Student: The target is the NfeD-like C-terminal domain-containing protein from Mycobacteriales: MTDPVQGLTGTISTPIRGAGALGEVLVAIRGGTELYIARATEPIEVGATVLIVAVHPGRIVDVVPWIPLTSE
The starting antibody Fv, numbered sequentially along each chain, is: VH: QVQLVESGPEMRKPGESLKISCKTSGYNFPYLAIAWVRQLPGKGLQWMGIIIFFIRLARYHPSVQGHVTMSTDSSLTTAYLQWSSLKASDTGIYYCARVVMFEGDHHVFDSWGQGTLVTVSS VL: DIQLTQSPDSLAVSLGERATINCKSSQSLVHFLYNKNSLAWYQHKSGQPPKLLFFWASNRVSGVSDRFSGSGSGTDFTLTIDNLQAEDVALYYCQHEFNFEFNFGQGTKLEIK

Computed backbone of the complex, before any changes:
């Protein structure tokens, strides 16, 4: 059974400075938002959209930049 | 240029298994997500779930959770929707659609397959 | 949990006239961070797959005729088709997305009177 937030997107609210540094991500979940401690292998700026690829104990998530093609 | 080509029409009896496919082409990016949307007789469009190819993760609408399985192939080019035991109420048209994100955080379906008719009857 | 209710269920409009389709949500669709309405519109013609018309309620997708417009905010949204053409005969759906959970309205059937 997958963790409730794995595979969701979120928005970086505290930047991740690089591998080994922690940031924060806001995840919109039914009826509200939840804050998670975020890790990544690369720097990610505040406001960037990320995909949650793994969930760990202590409300820690691994994230990657979420950049699907957008058509206008 | 993106194309989603679904497998052909299927006829089955209740209790039988079925796996239909949605092959993507003309597109190469690091993240692909495919949604499945069905239209049952006399009903509108109903979202069934989404599969995120990169992490091979599916999330389901509660109405089909446990009834269907979404998956992808090893080359991450084809999405599958499958039933281990079909019901007559599964009769309908099944679409796959590419999920894209507009302007920060609005996900929509911008490209659709042609639809697969699934008929389940005694 | 969000329900989208379209009205009317069907309508018939004369060629060259204006068609108006409404979509009402059970809760506000304003995105908490971007302050835009997470609502899309789709056209579904007989024998074809659905086609995306609008995102963020009012942003027209490239290639969609300027006869179409999307408007509204909060819980009430409208799709308007001016100068109705025969090719506009279709089912129309509003759709809301909440973090990869998608909901469609029940659809509105548009016919030529």
């Amino acid at each position: 059974m997958t963790d409730p937030v794995q595979g969701l997107t979120g928005t970086i609210s505290t930047p991740i400075r690089g591998a080994g540094a922690l940031g924060e991500v806001l995840v919109a979940i039914r009826g509200g938002t939840e804050l998670y401690i975020a890790r990544a292998t690369e720097p990610i700026e505040v406001g960037a959209t990320v995909l949650i690829v793994a969930v760990h104990p202590g409300r820690i998530v691994d994230v990657v930049p979420w950049i699907p093609l957008t058509s206008e | 240029q993106v194309q989603l080509v679904e497998s052909g029409p299927e006829m089955r009896k209740p209790g039988e298994s079925l796996k239909i496919s949605c092959k993507t082409s003309g597109y190469n990016f690091p993240y692909l997500a495919i949604a499945w949307v069905r239209q049952l007789p006399g009903k509108g469009l109903q979202w069934m779930g989404i599969i995120i190819f990169f992490i091979r993760l599916a999330r389901y609408h509660p109405s089909v959770q446990g009834h269907v399985t979404m998956s992808t192939d090893s080359s991450l080019t084809t999405a599958y929707l499958q039933w281990s035991s079909l019901k007559a109420s599964d009769t309908g048209i099944y679409y796959c659609a590419r999920v894209v994100m507009f302007e920060g955080d609005h996900h929509v379906f911008d490209s659709w397959g042609q639809g697969t008719l699934v008929t389940v009857s005694s | 949990d969000i329900q989208l209710t379209q009205s009317p269920d069907s309508l018939a409009v004369s060629l060259g006239e204006r068609a108006t389709i409404n979509c009402k949500s059970s809760q506000s669709l304003v995105h908490f961070l971007y302050n835009k309405n997470s609502l899309a519109w789709y056209q579904h013609k007989s024998g074809q797959p659905p086609k995306l018309l609008f995102f963020w309620a009012s942003n027209r997708v490239s290639g969609v005729s300027d006869r179409f417009s999307g408007s509204g905010s909060g819980t009430d949204f409208t799709l308007t088709i001016d100068n109705l053409q025969a090719e506009d005969v279709a089912l129309y759906y509003c759709q809301h997305e909440f973090n990869f959970e998608f909901n469609f309205g029940q659809g509105t059937k548009l016919e030529i009177k």

Tutor: Every structure and binding outcome here is computed, not measured.

Student: The first candidate has heavy L57R and light F98Y. The leucine touches target T2 and Q6, the phenylalanine A28, I29 and R30. Do these swaps reduce affinity?

Tutor: No, predicted affinity rises, making this the best design so far. Light Y98 hydrogen-bonds to the target backbone at I29, G31 and G32, and heavy R57 to that of Q6. Satisfying exposed backbone probably helps, though either swap could be responsible.

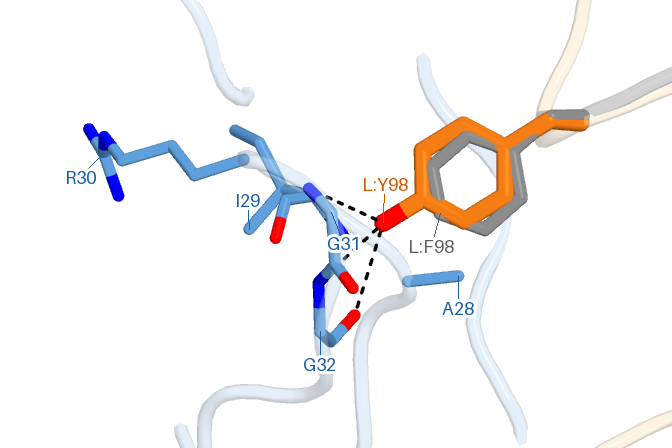
Light F98Y beside target A28 to G32, with the old side chain gray, the new one orange and the target blue. Here and below, any dashes link polar atoms that lie close in one sampled model; only those that persist from model to model count as bonds in the text.

Student: Next come heavy P30V and I52V with light Y98L and N99M. Heavy P30 has no steady contact, and heavy I52 touches target G7 and L51. Light Y98 holds that backbone, while light N99 bonds to target T9 and A28. Is this a better binder?

Tutor: No, it is predicted to be far poorer, with no reliable pose. Leucine and methionine cannot replace those side-chain hydrogen bonds, which may explain it.

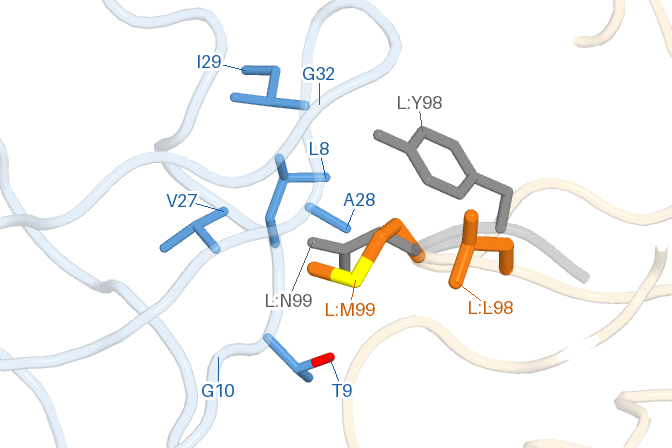
Light N99M and Y98L near target T9, A28 and I29.

Student: Heavy F54 rests on target V53, and heavy R59 touches L8 and bonds to P4's backbone. How do heavy F54Y and R59K change binding?

Tutor: They erode predicted binding. The tyrosine adds target L51 and V64, but the lysine loses the bond and only grazes L8. Arginine's longer reach may matter more than the added packing.

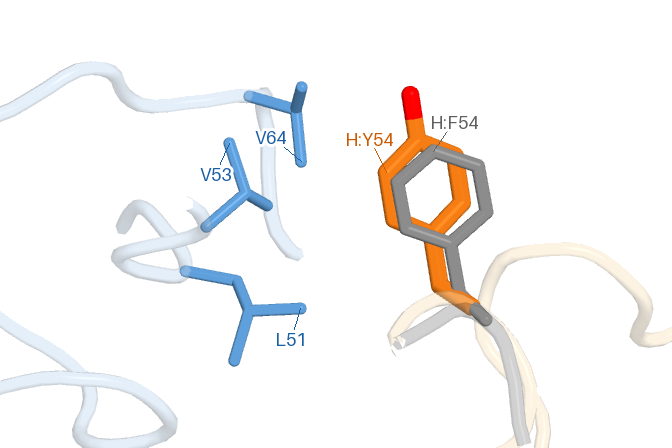
Heavy F54Y with target L51, V53 and V64.

Student: Light F32 lies against target L26 and T33, and light Y98 against the I29 to G32 loop. Is the binder improved by light F32L and Y98K?

Tutor: It appears not: predicted binding worsens greatly, and no trustworthy pose emerges. Losing both aromatic rings plausibly leaves the light chain with little hold.

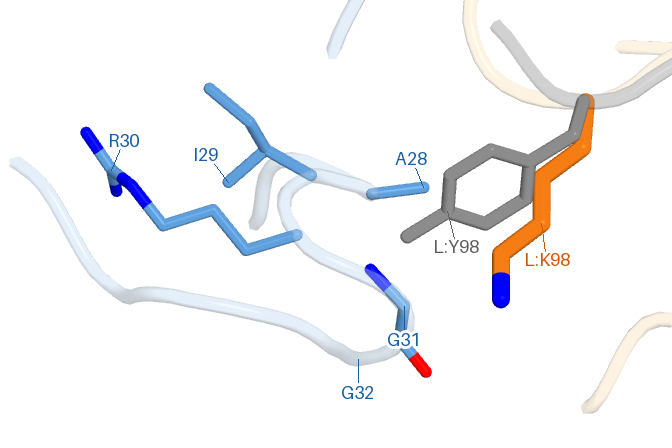
Light Y98K overlaid on the earlier design's pose, beside target A28 to G32.

Student: Take heavy P30T and R57L with light Y98F and F100N. Heavy P30 is free, heavy R57 and light Y98 bond to target backbone, and light F100 touches target T9 and W66. Which way does affinity shift?

Tutor: Sharply downward in the prediction, and the pose is uncertain. This undoes both earlier swaps and removes the ring against target W66, so the cost may be shared.

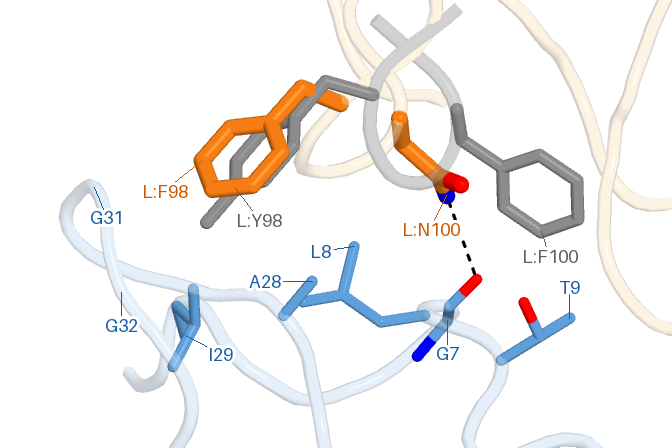
Light Y98F and F100N near target G7, T9, I29 and G31.

Student: Heavy M101 sits against target T49, W66 and P68, while heavy E103 makes no lasting contact. Would you tag heavy M101R with E103D as better, worse or a tie?

Tutor: A predicted tie, so we don't keep it. The arginine retains that packing and bonds to target T49 and the backbone of W66 and L69. Heavy D105 gains a bond to target T9, but heavy G104 loses its bond to T49, perhaps offsetting the gains.

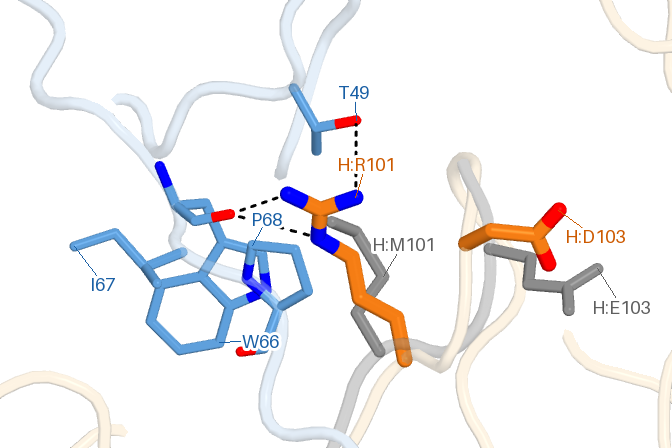
Heavy M101R and E103D with target T49, W66, I67 and P68.

Student: Now heavy F29A and R57L, plus light L33F. Heavy F29 has no steady partner, heavy R57 bonds to target Q6, and light L33 touches target T11. Does affinity fall?

Tutor: No, predicted affinity increases, and this becomes the best design so far. Light F33 reaches target G47 as well as T11, so the larger ring may fit better. Heavy L57 again touches target T2 and Q6, suggesting the arginine's bond is dispensable.

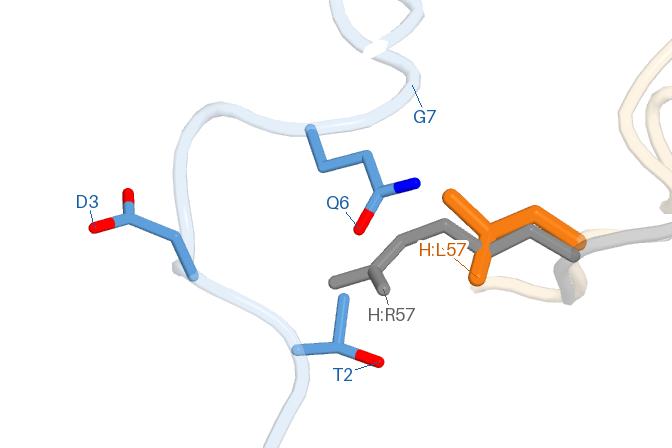
Heavy R57L beside target T2, D3, Q6 and G7.

Student: Heavy F54 now touches target V53 and V64, heavy M101 touches T49, W66 and P68, and light F33 touches T11 and G47. Do heavy F54M and M101R with light F33L make a better binder?

Tutor: No, the predictions put them on par, so nothing carries forward. Heavy M54 shifts to target V64 and W66, and heavy R101 bonds to T49. Light F33's contact and light Y34's bond with target G47 both go, so gains and losses may cancel.

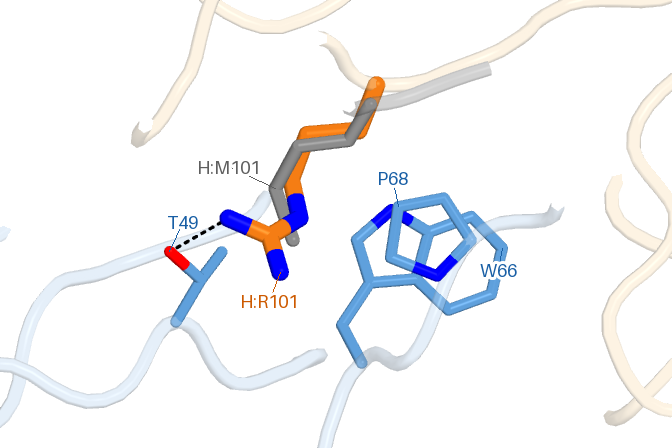
Heavy M101R with target T49, W66 and P68.

Student: What do heavy I52V and D110G with light F32H and N99S do? Heavy I52 touches target G7, L51 and W66, and heavy D110 nothing steadily. Light F32 touches target L26, A28 and T33, and light N99 bonds to T9 and A28.

Tutor: They leave predicted binding as is, and aren't kept. The valine retains target L51 and W66, and the histidine L26 and T33. The serine loses the T9 bonds but still bonds to A28's backbone, so a small polar residue seems sufficient there.

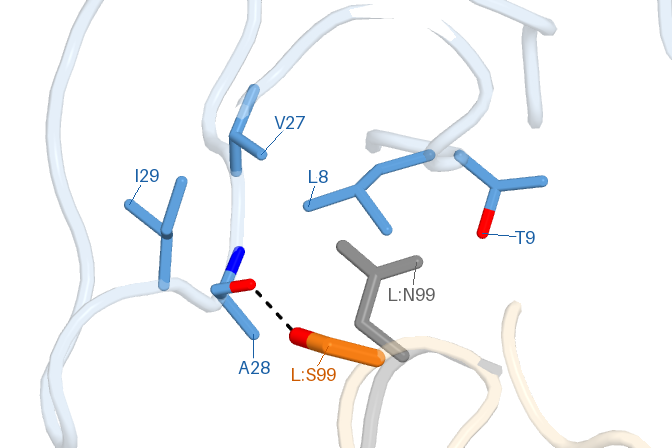
Light N99S with target L8, T9, V27, A28 and I29.

Student: Consider heavy A33V, F54M, M101R and E103D. The alanine touches target W66, the phenylalanine V53 and V64, the methionine T49, W66 and P68, and the glutamate nothing steadily. Is the binder improved?

Tutor: It appears so in the prediction, giving a new best design so far. Heavy V33 touches target W66, heavy M54 keeps V64, and heavy R101 adds bonds to the W66 and L69 backbone. Only A33V is absent from the earlier ties, so a snugger fit against W66 is plausible, but the combination could matter too.

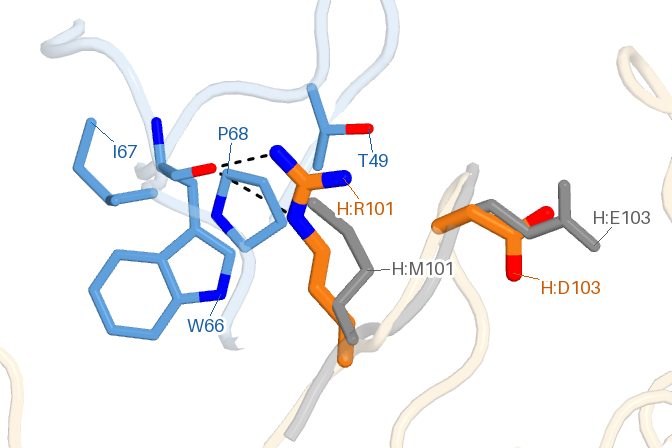
Heavy M101R and E103D near target T49 and W66 to P68.

Student: Heavy R101 has those backbone bonds, and light Y34 bonds to target G47 and T49. Where do heavy R101V and light Y34V send affinity?

Tutor: Downward; predicted affinity drops. Heavy V101 keeps only target P68, and light V34 loses contact. Valine is probably too short and nonpolar to do the same work.

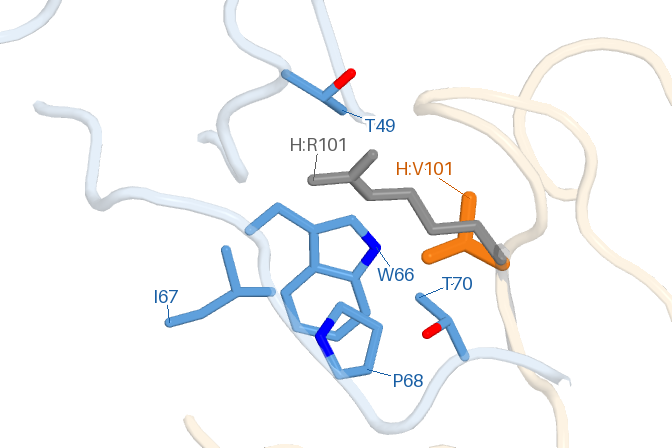
Heavy R101V with target T49, W66, I67, P68 and T70.

Student: How would you tag heavy R101F and H107W with light Y98D? Heavy R101 and H107 both bond to target W66, and light Y98 to the loop around G31.

Tutor: Far worse, by prediction. The new rings touch target W66 without hydrogen-bonding to it, and light D98 only brushes A28. Light Y34 also loses its bond to target T49. Aromatic bulk seems a poor substitute for these polar contacts.

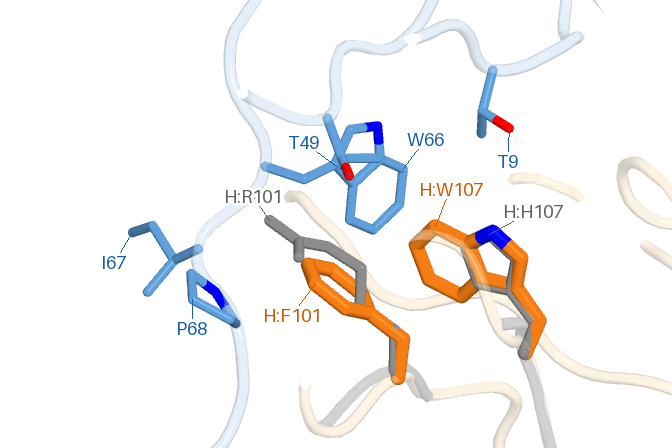
Heavy R101F and H107W with target T9, T49, W66, I67 and P68.

Student: Heavy G104 bonds through its backbone to target T49, and light F100 touches G7, T9 and W66. Do heavy G104R and light F100Y reduce affinity?

Tutor: Yes, predicted affinity decreases. The backbone bond survives and the tyrosine bonds to target W66, but it leaves G7, and heavy D105 loses T9 and T49. The added bulk may disturb neighbouring contacts.

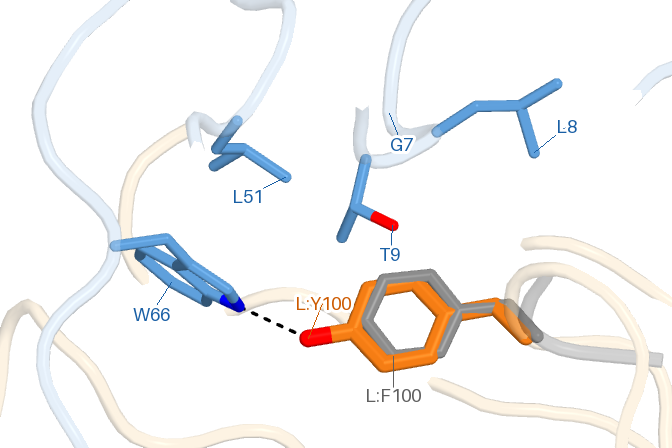
Light F100Y with target G7, L8, T9, L51 and W66.

Student: Heavy F102 rests on target L69, and light Y98 bonds to I29, G31 and G32. Do heavy F102M and light Y98F beat the best design so far?

Tutor: No, the modelled binding is poorer. Neither new residue holds a steady contact. The tyrosine's hydroxyl may anchor its ring, though losing the L69 contact could also count.

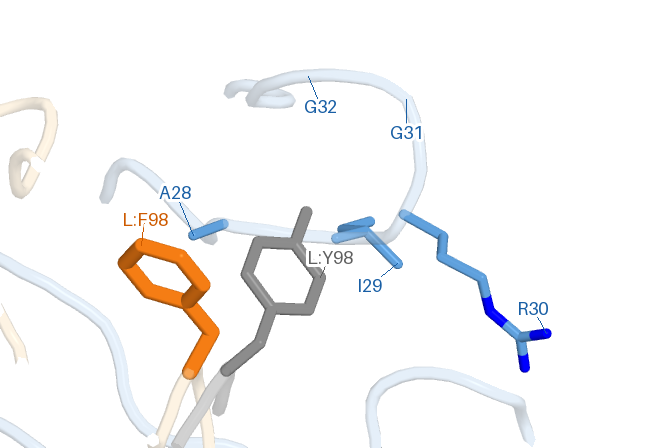
Light Y98F beside target A28 to G32.

Student: Heavy L57 touches target Q6, heavy R101 spans T49, W66, P68 and L69, and light F32 touches L26, A28 and T33. How do heavy L57M and R101D with light F32W affect binding?

Tutor: They severely erode predicted binding. The methionine keeps target Q6 and the tryptophan trades A28 for T11, but the aspartate retains only W66. Heavy G104, heavy D105 and light Y34 all lose interactions with target T49, suggesting a short acid unsettles this patch.

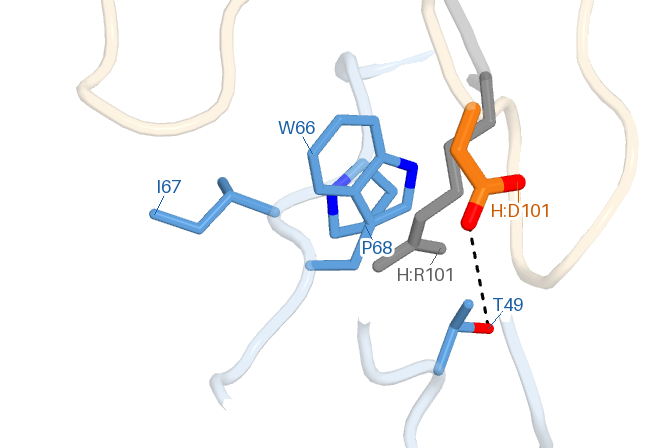
Heavy R101D with target T49, W66, I67 and P68.

Student: Heavy I52 now touches just target G7, and light Y98 still holds the G31 loop. Do heavy I52M and light Y98K improve things?

Tutor: It appears not; predicted binding is much weaker. The methionine adds target L51, but the lysine hardly reaches A28, and light N99 loses packing against T9 and A28. A flexible donor apparently cannot stand in for the tyrosine.

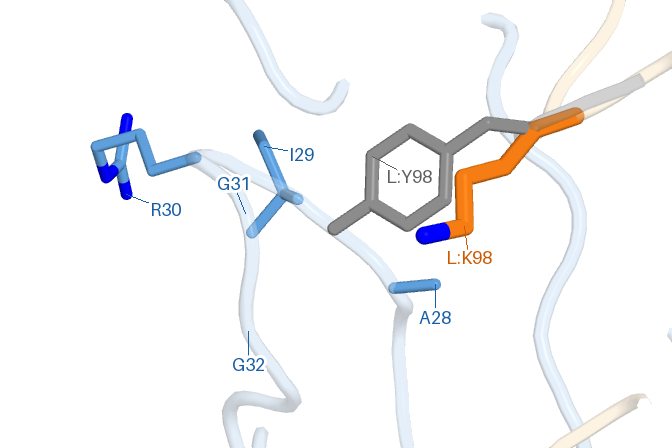
Light Y98K with target A28, I29, R30, G31 and G32.

Student: Heavy I52 touches target G7, and heavy L57 touches Q6. Which direction does affinity take with heavy I52L and L57H?

Tutor: Downward, as modelled. The histidine bonds to target Q6's backbone, but the leucine only skims G7, L51 and W66. Since valine was tolerated earlier, branching near the backbone may suit heavy 52, though neither swap is isolated.

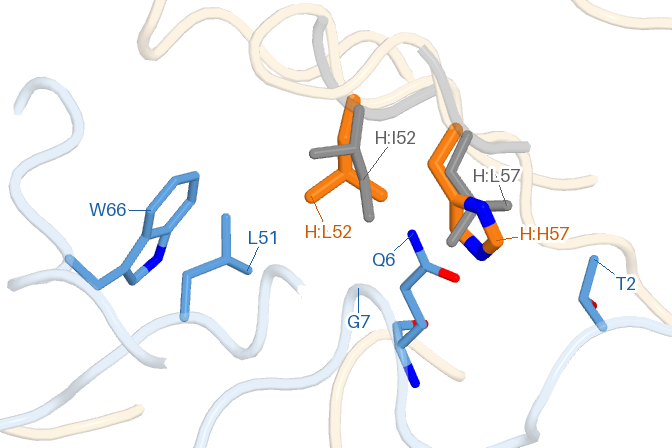
Heavy L57H and I52L with target T2, Q6, G7, L51 and W66.

Student: Heavy V33 touches target W66, and light Y98 bonds to I29, G31 and G32. What tag do heavy V33A and light Y98F get?

Tutor: Far worse in the prediction. The alanine loses target W66, while the phenylalanine still lies against the loop but cannot hydrogen-bond to it. Both losses may contribute.

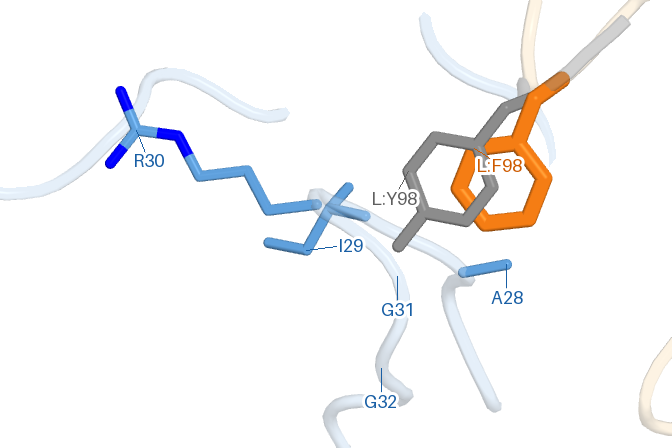
Light Y98F against target A28 to G32.

Student: Which design is best overall?

Tutor: The one carrying heavy F29A, A33V, F54M, M101R and E103D with light L33F and F98Y. Its modelled interface is confident, and it is predicted to bind far better than the start: VH: QVQLVESGPEMRKPGESLKISCKTSGYNAPYLVIAWVRQLPGKGLQWMGIIIFMIRLARYHPSVQGHVTMSTDSSLTTAYLQWSSLKASDTGIYYCARVVRFDGDHHVFDSWGQGTLVTVSS VL: DIQLTQSPDSLAVSLGERATINCKSSQSLVHFFYNKNSLAWYQHKSGQPPKLLFFWASNRVSGVSDRFSGSGSGTDFTLTIDNLQAEDVALYYCQHEYNFEFNFGQGTKLEIK

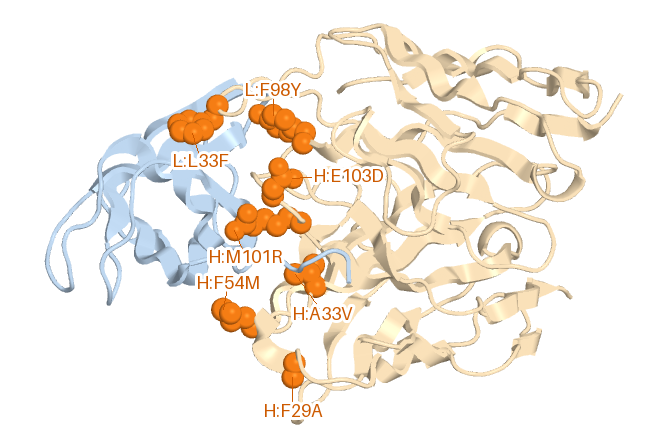
The final complex, with the target pale blue, the binder pale orange and changed side chains as orange spheres.

Student: So what does this target want from a binder?

Tutor: The predictions favor tyrosine at light 98, bonding to the target backbone at I29, G31 and G32. Every candidate replacing it fares worse, though always alongside other swaps. Around target W66 and T49, they favor valine at heavy 33, a long arginine or methionine at heavy 101, phenylalanine at light 100, and hydrogen bonds from heavy H107 and light Y34. They also favor rings at light 32 and 33, a small polar residue at light 99, isoleucine or valine at heavy 52, and arginine at heavy 59.

They disfavor short side chains at heavy 101, extra bulk around heavy 104 and light 100, and giving up established contacts for a new hydrogen bond.